Edits to an antibody Fv against Paenibacillus thioredoxin

The target is thioredoxin from Paenibacillus: MAIQHATDQNFNQLVQGNGVTVVNFWASWCGPCRMYAPILEAFANEAEGKVSVIKVNVDENPVTSAQYSIMSIPSTLIFQNSTLKYKETGILPARTLRTLVTGEAE

The starting Fv, with heavy (HC) and light (LC) chains each numbered sequentially: VH: QVQLVQSGAEVKKPGASVKVSCKASGYTNDYTYMHWVRQAPGQGLEWMGRIFPGVGDTKYAPRLQDRVTMTRDTSTSTVYMELSSLRSEDTAVYYCARLRTVYDRGMAVWGQGTTVTVSS VL: DVVMTQSPLSLPVTLGQPASISCKSSQSLLSRIRGNALNWFQQRPGQSPRRLIYKASDRASGVPDRFSGSGSGTDFTLKISRVEAEDVGVYYCMQSLQFPYTFGQGTRLEIK

Structure prediction before any mutation:
């Protein structure tokens, strides 16, 4: 659907290119990550075809998690034109995700 | 490469309504807001509100919220601003503007402006 | 509403000299999520406005590097390192932290 799942092998390819990519780091044992998942799904559906959304399981992808110093989950990273522009821990509301991608007030 | 083209000048009487269109062309499938800003003759800029064309949700300046309506037509990449119960103080140039896009490094795009004159 | 106060309101400058415009907000524009929600616009005579600076200090695409923004919280500055003839116009700051978005009164830059 709208959300792809990255691996240590393909992560760099998935965040390359022009445009905006939203990345969520998560794990199955993470309660707050389960609360964030439907929010991320709603955002991904609203932004389908315009913003890429990918997820990285930290247990399955330790290289990528270490590369970006993921110290707590859920974490959200936003890449713009292949460059990391934003990194935040915790659950972000859909309006906050739209704000970060657009640069506009909530 | 995005261009915003607005509808032509309008002359209205007090109490009437005006509806200004703003059509986006070029790379128009952006995840962003369209804003409306007006400028009375010899005056500064006043933010009127914004619309998110993909969903249609709006936010209006409190001073205008009882008189302004913003809508969109996604099939033509066009947004509209309608201002009702016009007064002479509403005489201004009305601009649509896109202030940020998901594919743009801070570039804003403004329409050419639409002059609305309210006179008896 | 957040009140934006610019100074000076009129700024005569000799060609090739620097110019500086101050913008002060009635409350902090710093957001943990978005940074400083402060924008600078230029409006040349007879033209639509164009954005020069967003996030207080980030230059918009296509804007010459002689334009720079600085400041945080409530105090912001737009600088032009060497004024050119094409820089004549009115400069506005705008806060985009909260609704309604509000502009400063404008600063008219002219060549003396």
């Amino acid at each position: 659907m709208a959300i792809q799942h990255a691996t240590d092998q393909n992560f760099n390819q998935l965040v390359q290119g022009n445009g905006v990519t939203v990345v969520n780091f998560w794990a199955s044992w993470c309660g707050p990550c389960r609360m964030y998942a439907p929010i991320l799904e709603a955002f991904a559906n609203e932004a389908e075809g315009k913003v890429s959304v990918i997820k990285v399981n930290v247990d399955e992808n330790p290289v990528t998690s270490a590369q970006y110093s993921i110290m707590s989950i859920p974490s959200t990273l936003i890449f713009q034109n292949s460059t990391l522009k934003y990194k935040e821990t915790g659950i972000l509301p859909a309006r906050t995700l739209r704000t970060l991608v657009t640069g506009e007030a909530e | 490469q995005v261009q915003l083209v607005q509808s032509g000048a309008e002359v209205k009487k007090p109490g009437a309504s005006v509806k200004v269109s703003c059509k986006a062309s070029g790379y128009t499938n952006d995840y962003t807001y369209m804003h409306w800003v007006r400028q009375a003759p010899g005056q500064g800029l006043e933010w009127m509100g914004r619309i998110f064309p993909g969903v249609g949700d709006t936010k209006y300046a409190p001073r205008l919220q009882d008189r302004v309506t913003m809508t969109r037509d996604t099939s033509t990449s066009t947004v509209y601003m309608e201002l009702s119960s016009l007064r002479s103080e509403d005489t201004a140039v009305y601009y649509c503007a896109r202030l940020r896009t998901v594919y743009d490094r801070g570039m804003a795009v403004w329409g050419q402006g639409t002059t609305v004159t309210v006179s008896s | 509403d957040v009140v934006m106060t610019q100074s000076p309101l009129s700024l005569p400058v000799t060609l090739g000299q620097p110019a500086s415009i101050s913008c002060k907000s009635s409350q902090s524009l710093l957001s943990r999520i978005r940074g400083n929600a402060l924008n600078w616009f230029q409006q040349r005579p007879g033209q639509s406005p164009r954005r020069l600076i967003y996030k207080a200090s980030d230059r918009a695409s296509g804007v010459p590097d002689r334009f720079s923004g600085s400041g945080s919280g409530t105090d912001f500055t737009l600088k032009i390192s060497r004024v050119e003839a094409e820089d004549v116009g009115v400069y506005y700051c705008m806060q985009s932290l909260q609704f309604p978005y509000t502009f400063g009164q404008g600063t008219r830059l002219e060549i003396k």

All structures here, and all calls on whether an edit strengthens binding, weakens it or leaves it alone, are computed rather than measured.

Variant 1. HC Y103->K replaces a CDR-H3 tyrosine that rests on target G19 and hydrogen bonds to the backbone of target K50. Predicted affinity rises over the start, making this the working design. The lysine lies against target N18 and makes a backbone hydrogen bond to target N81, while HC V102 gains one to target Q80. The benefit may come more from how the loop settles than from the added charge.

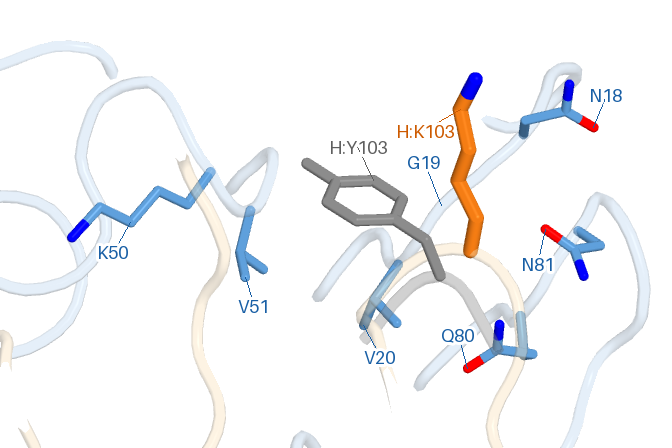
HC Y103->K near target N18, G19, K50 and N81, with the old side chain gray, the new one orange and target residues blue. Dashes in these pictures mark polar contacts in a single prediction; the text counts only contacts that most of the models share.

Variant 2. HC Y31->G removes a CDR-H1 side chain that sits among target F43, E46, A47, K50, V51, R98, V101 and T102 and hydrogen bonds to E46. The variant scores far below the working design. Its binding mode cannot be modelled reliably, but glycine presumably leaves this pocket between two helices empty.

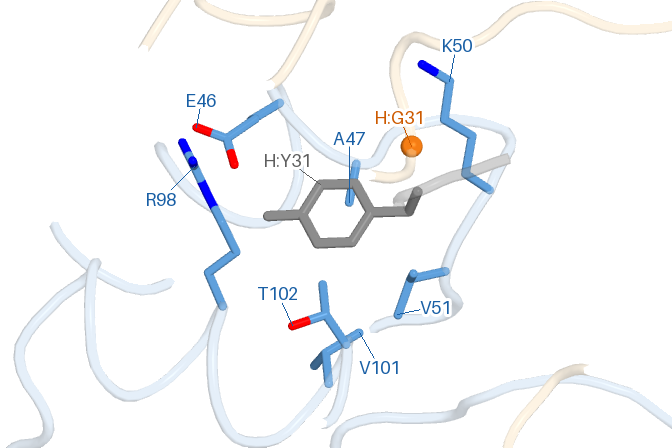
HC Y31->G, overlaid on the earlier pose, with target E46, A47, V51 and V101.

Variant 3. HC Y31->R / LC S96->P changes the same pocket tyrosine along with a CDR-L3 serine that only grazes target A105. Predicted affinity falls steeply, and no dependable structure emerges. Arginine may be a poor match for a partly nonpolar pocket, and proline may distort CDR-L3, but this pair cannot separate the two effects.

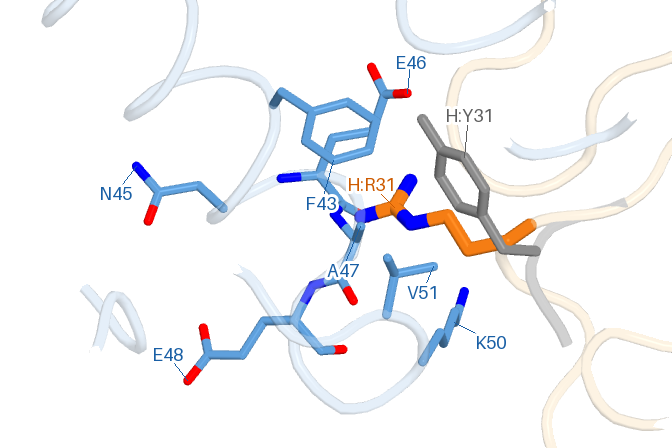
HC Y31->R, overlaid on the earlier pose, with target F43, E46, A47 and K50.

Variant 4. HC V55->D / HC R105->P alters two loops. The CDR-H2 valine touches target E46, and the CDR-H3 arginine hydrogen bonds to target Q80 and the backbone of L100 and V101. The pair is expected to help, and both edits join the working design. HC D55 forms a salt bridge with target R98, despite sitting near the like charge of target E46. HC P105 still touches target Q80 but lacks the arginine's hydrogen bonds. The salt bridge or a stiffer CDR-H3 could outweigh those costs, though neither edit is tested alone.

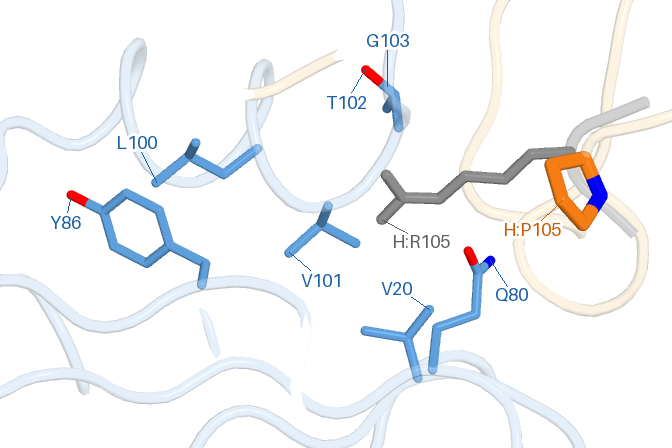
HC R105->P beside target Q80, L100 and V101.

Variant 5. HC D57->S swaps out another CDR-H2 aspartate that is salt-bridged to target R98. This one scores below the working design, so the aspartate stays. Serine still hydrogen bonds to that arginine, which suggests that the negative charge offers something a neutral partner cannot.

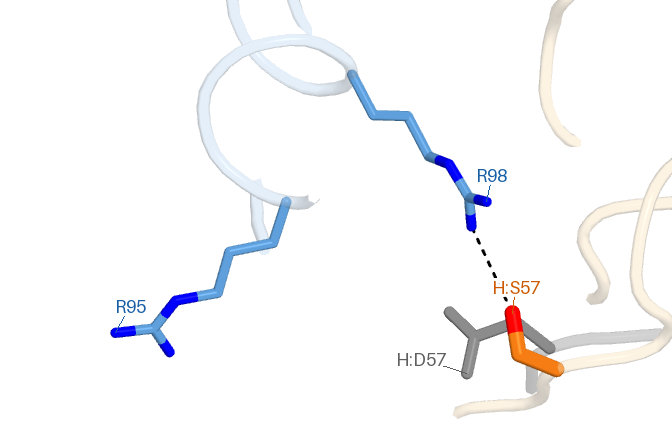
HC D57->S with target R95 and R98.

Variant 6. LC F99->L trims a CDR-L3 phenylalanine lying against A105 and E106 at the target's C terminus. Predicted affinity rises, and the leucine is carried forward. It touches only target A105, while HC R50 regains a hydrogen bond to that residue's backbone, lost in variant 4. A smaller nonpolar side chain may let the target's tail settle more comfortably between the two chains.

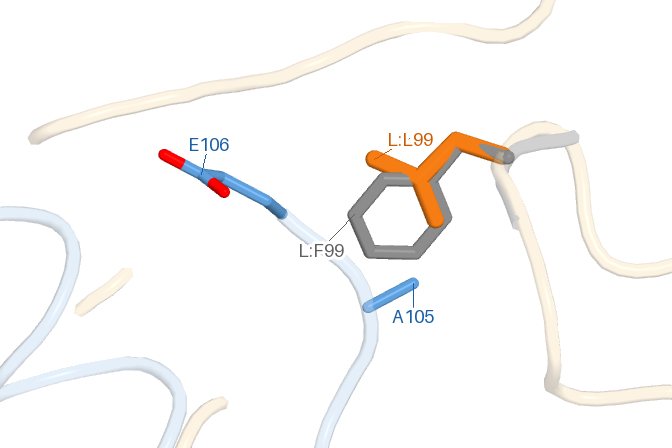
LC F99->L next to target A105 and E106.

Variant 7. LC Q98->L changes the neighboring glutamine, which has only marginal contact with target A105. Predicted affinity is essentially unchanged, and the working design keeps its glutamine. Leucine is just as peripheral, so polarity here probably matters little to the target.

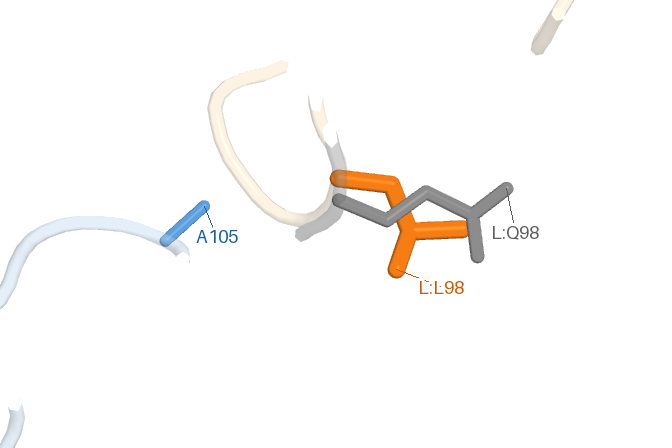
LC Q98->L near target A105.

Variant 8. HC V102->F enlarges a CDR-H3 valine that nestles against target V20 and V101 and makes a backbone hydrogen bond to target Q80. The edit is expected to hurt and is left out. Phenylalanine keeps the hydrogen bond and the target V20 contact, but trades target V101 for G19, K50 and V51. Although the ring reaches more residues, it may fit this small hydrophobic patch less well than valine.

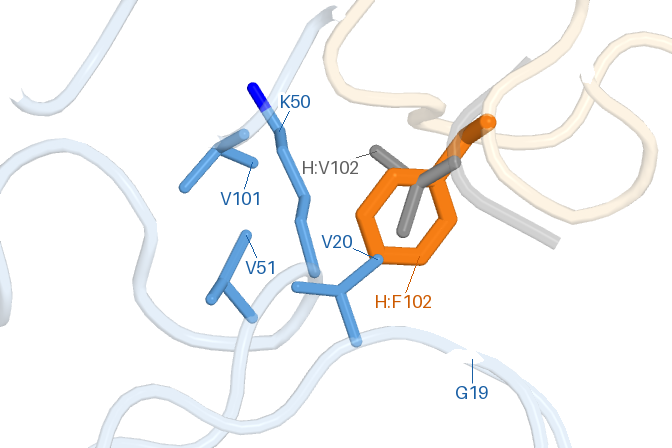
HC V102->F among target G19, V20, K50, V51 and V101.

Variant 9. HC Y31->R, now on its own, replaces the tyrosine that fills the pocket and hydrogen bonds to target E46. It scores far below the working design, and the modelled complex is too uncertain to read contacts from. The arginine therefore causes a large predicted loss without the proline of variant 3. A possible pairing with target E46 seems no substitute for the ring, and target K50 and R98 may repel the new charge.

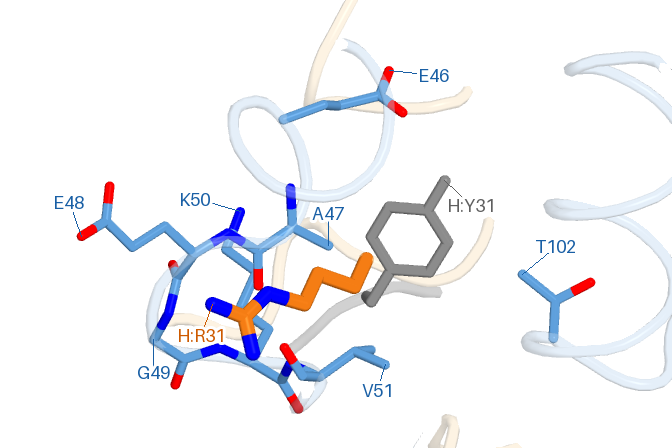
HC Y31->R, overlaid on the earlier pose, with target E46, K50, V51 and T102.

Variant 10. HC Y31->L / LC S96->L puts leucine in place of both the pocket tyrosine and the serine at the edge of target A105. Predicted affinity falls sharply. HC L31 reaches only target E46, A47 and K50, giving up the hydrogen bond and the rest of the pocket, while LC L96 hardly meets the target. LC L99 also loses touch with target A105. The LC edit may contribute, but the results at HC 31 together suggest that hydrophobicity without tyrosine's size and hydroxyl is insufficient.

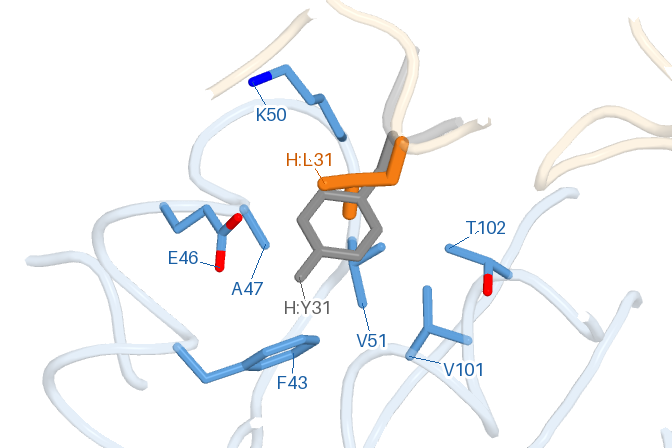
HC Y31->L with target F43, E46, A47, K50 and V101.

Variant 11. HC Y33->T / HC V102->A shrinks a CDR-H1 tyrosine that covers target T102 and E104, plus the valine against target V20 and V101. Together they are expected to hurt badly. The threonine retains only target E104, whereas the alanine keeps the valine's partners and backbone hydrogen bond. HC R50 loses its bond to target A105 and, with HC K59, ends up near the positive target R95. Losing the ring looks the likelier cause, though the smaller alanine may share the blame.

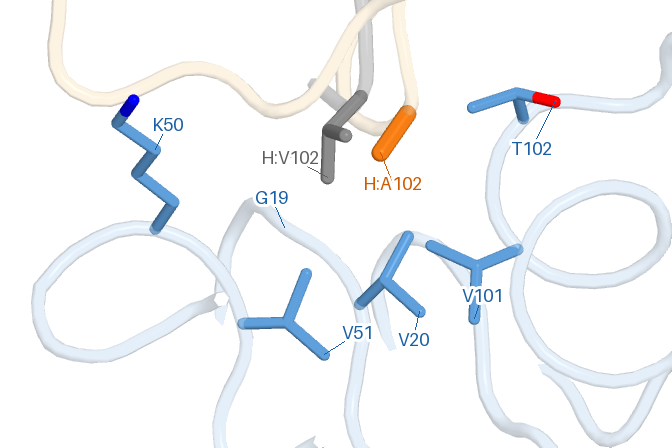
HC V102->A beside target V20 and V101.

Variant 12. HC R100->V / HC K103->Y edits CDR-H3 twice. The arginine hydrogen bonds to the backbone of target T102 and G103 and leans on G103 and E104, while the lysine contacts target N18, G19 and N81. The variant scores below the working design. Valine keeps only the target E104 contact. The tyrosine sits differently than at the start, against target V20, I78, Q80, L100 and V101, with a hydrogen bond to the L100 backbone. Losing the arginine's bonds plausibly costs something, as may undoing variant 1.

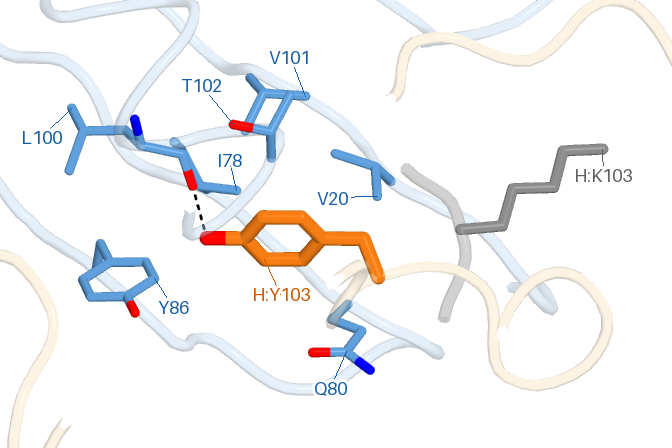
HC K103->Y, with the earlier binder overlaid on the new pose, near target V20, I78, Q80 and L100.

Variant 13. HC Y33->E puts an acid in place of the tyrosine over target T102 and E104. Predicted affinity falls a long way. There is no trustworthy model of the new contacts, but the edit removes a broad ring and would likely bring a negative charge close to target E104. That fits the reading of variant 11.

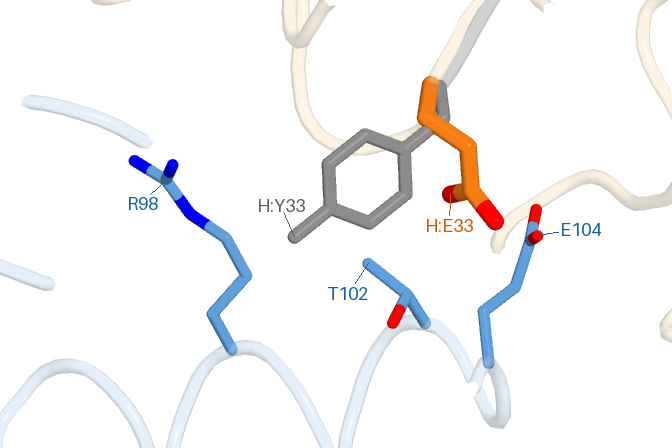
HC Y33->E, overlaid on the earlier pose, with target R98, T102 and E104.

Variant 14. HC F52->I exchanges a CDR-H2 phenylalanine that lies against target R98. The result is far below the working design, and the Fv cannot be placed on the target with any certainty. An aromatic face can stack against arginine and attract its charge, which may be what the branched isoleucine lacks.

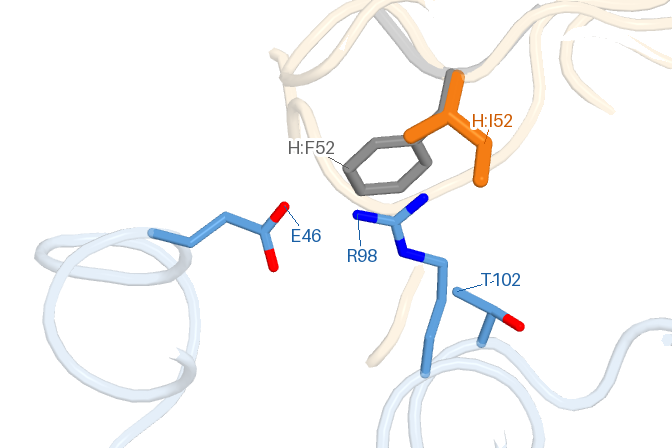
HC F52->I, overlaid on the earlier pose, with target E46, R98 and T102.

Variant 15. LC L99->Y / LC Y101->W enlarges two CDR-L3 residues that touch target A105. LC Y101 also hydrogen bonds to target E104 and the A105 backbone. This pair is expected to hurt greatly. LC Y99 contacts target A105 and E106 and bonds to the A105 backbone, but the tryptophan merely rests on target E104, and HC R50 loses its hydrogen bond to the tail. The extra bulk probably disrupts this polar network, though neither edit can be singled out.

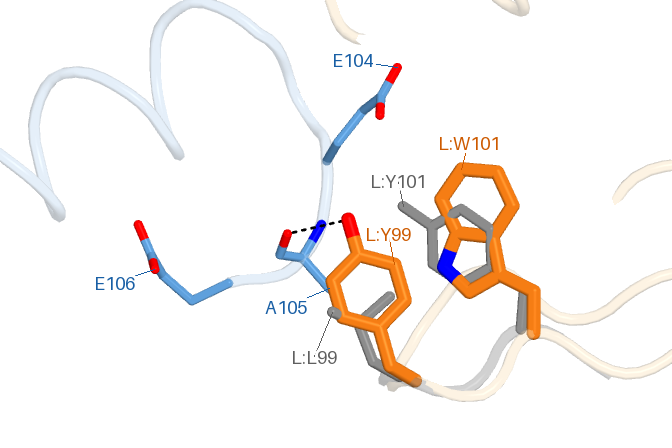
LC L99->Y / LC Y101->W around target E104, A105 and E106.

The best design overall is variant 6, which carries HC V55->D / HC Y103->K / HC R105->P / LC F99->L. Its predicted affinity is far above the start's, and its interface is modelled with confidence.

Its sequence: VH: QVQLVQSGAEVKKPGASVKVSCKASGYTNDYTYMHWVRQAPGQGLEWMGRIFPGDGDTKYAPRLQDRVTMTRDTSTSTVYMELSSLRSEDTAVYYCARLRTVKDPGMAVWGQGTTVTVSS VL: DVVMTQSPLSLPVTLGQPASISCKSSQSLLSRIRGNALNWFQQRPGQSPRRLIYKASDRASGVPDRFSGSGSGTDFTLKISRVEAEDVGVYYCMQSLQLPYTFGQGTRLEIK

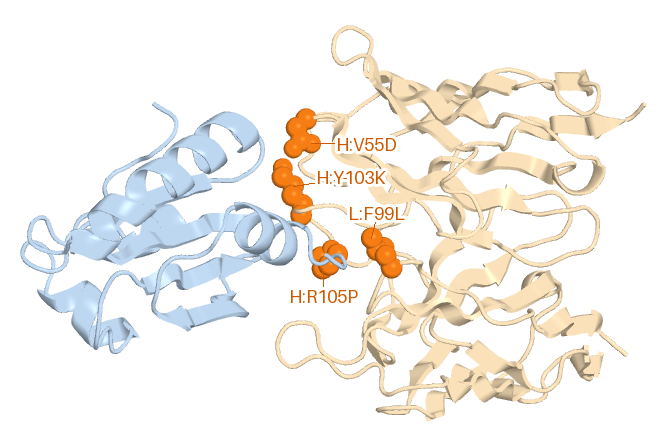
The final complex, with the target pale blue, the binder pale orange and side chains that differ from the start as orange spheres.

Against this target, the predictions most strongly favor aromatic residues on the heavy chain: HC Y31 in the pocket between the helices, HC Y33 over target T102 and E104, and HC F52 against target R98. They also favor acids near target R98. HC D55 makes the salt bridge in the final model, though it arrives together with HC P105. HC D57 outscores serine, even though its own bridge is absent from that model.

In CDR-H3, the favored combination is arginine at HC 100 for backbone hydrogen bonds, compact valine at HC 102, lysine at HC 103 and proline at HC 105. The target's tail appears to want hydrogen bonding partners, supplied by HC H35, HC R50 and LC Y101, with a modest nonpolar side chain at LC 99. LC 98 accepts either glutamine or leucine. The predictions argue against replacing the three heavy-chain aromatics, neutralizing HC D57, or putting larger rings at HC 102 or at LC 99 and 101 together.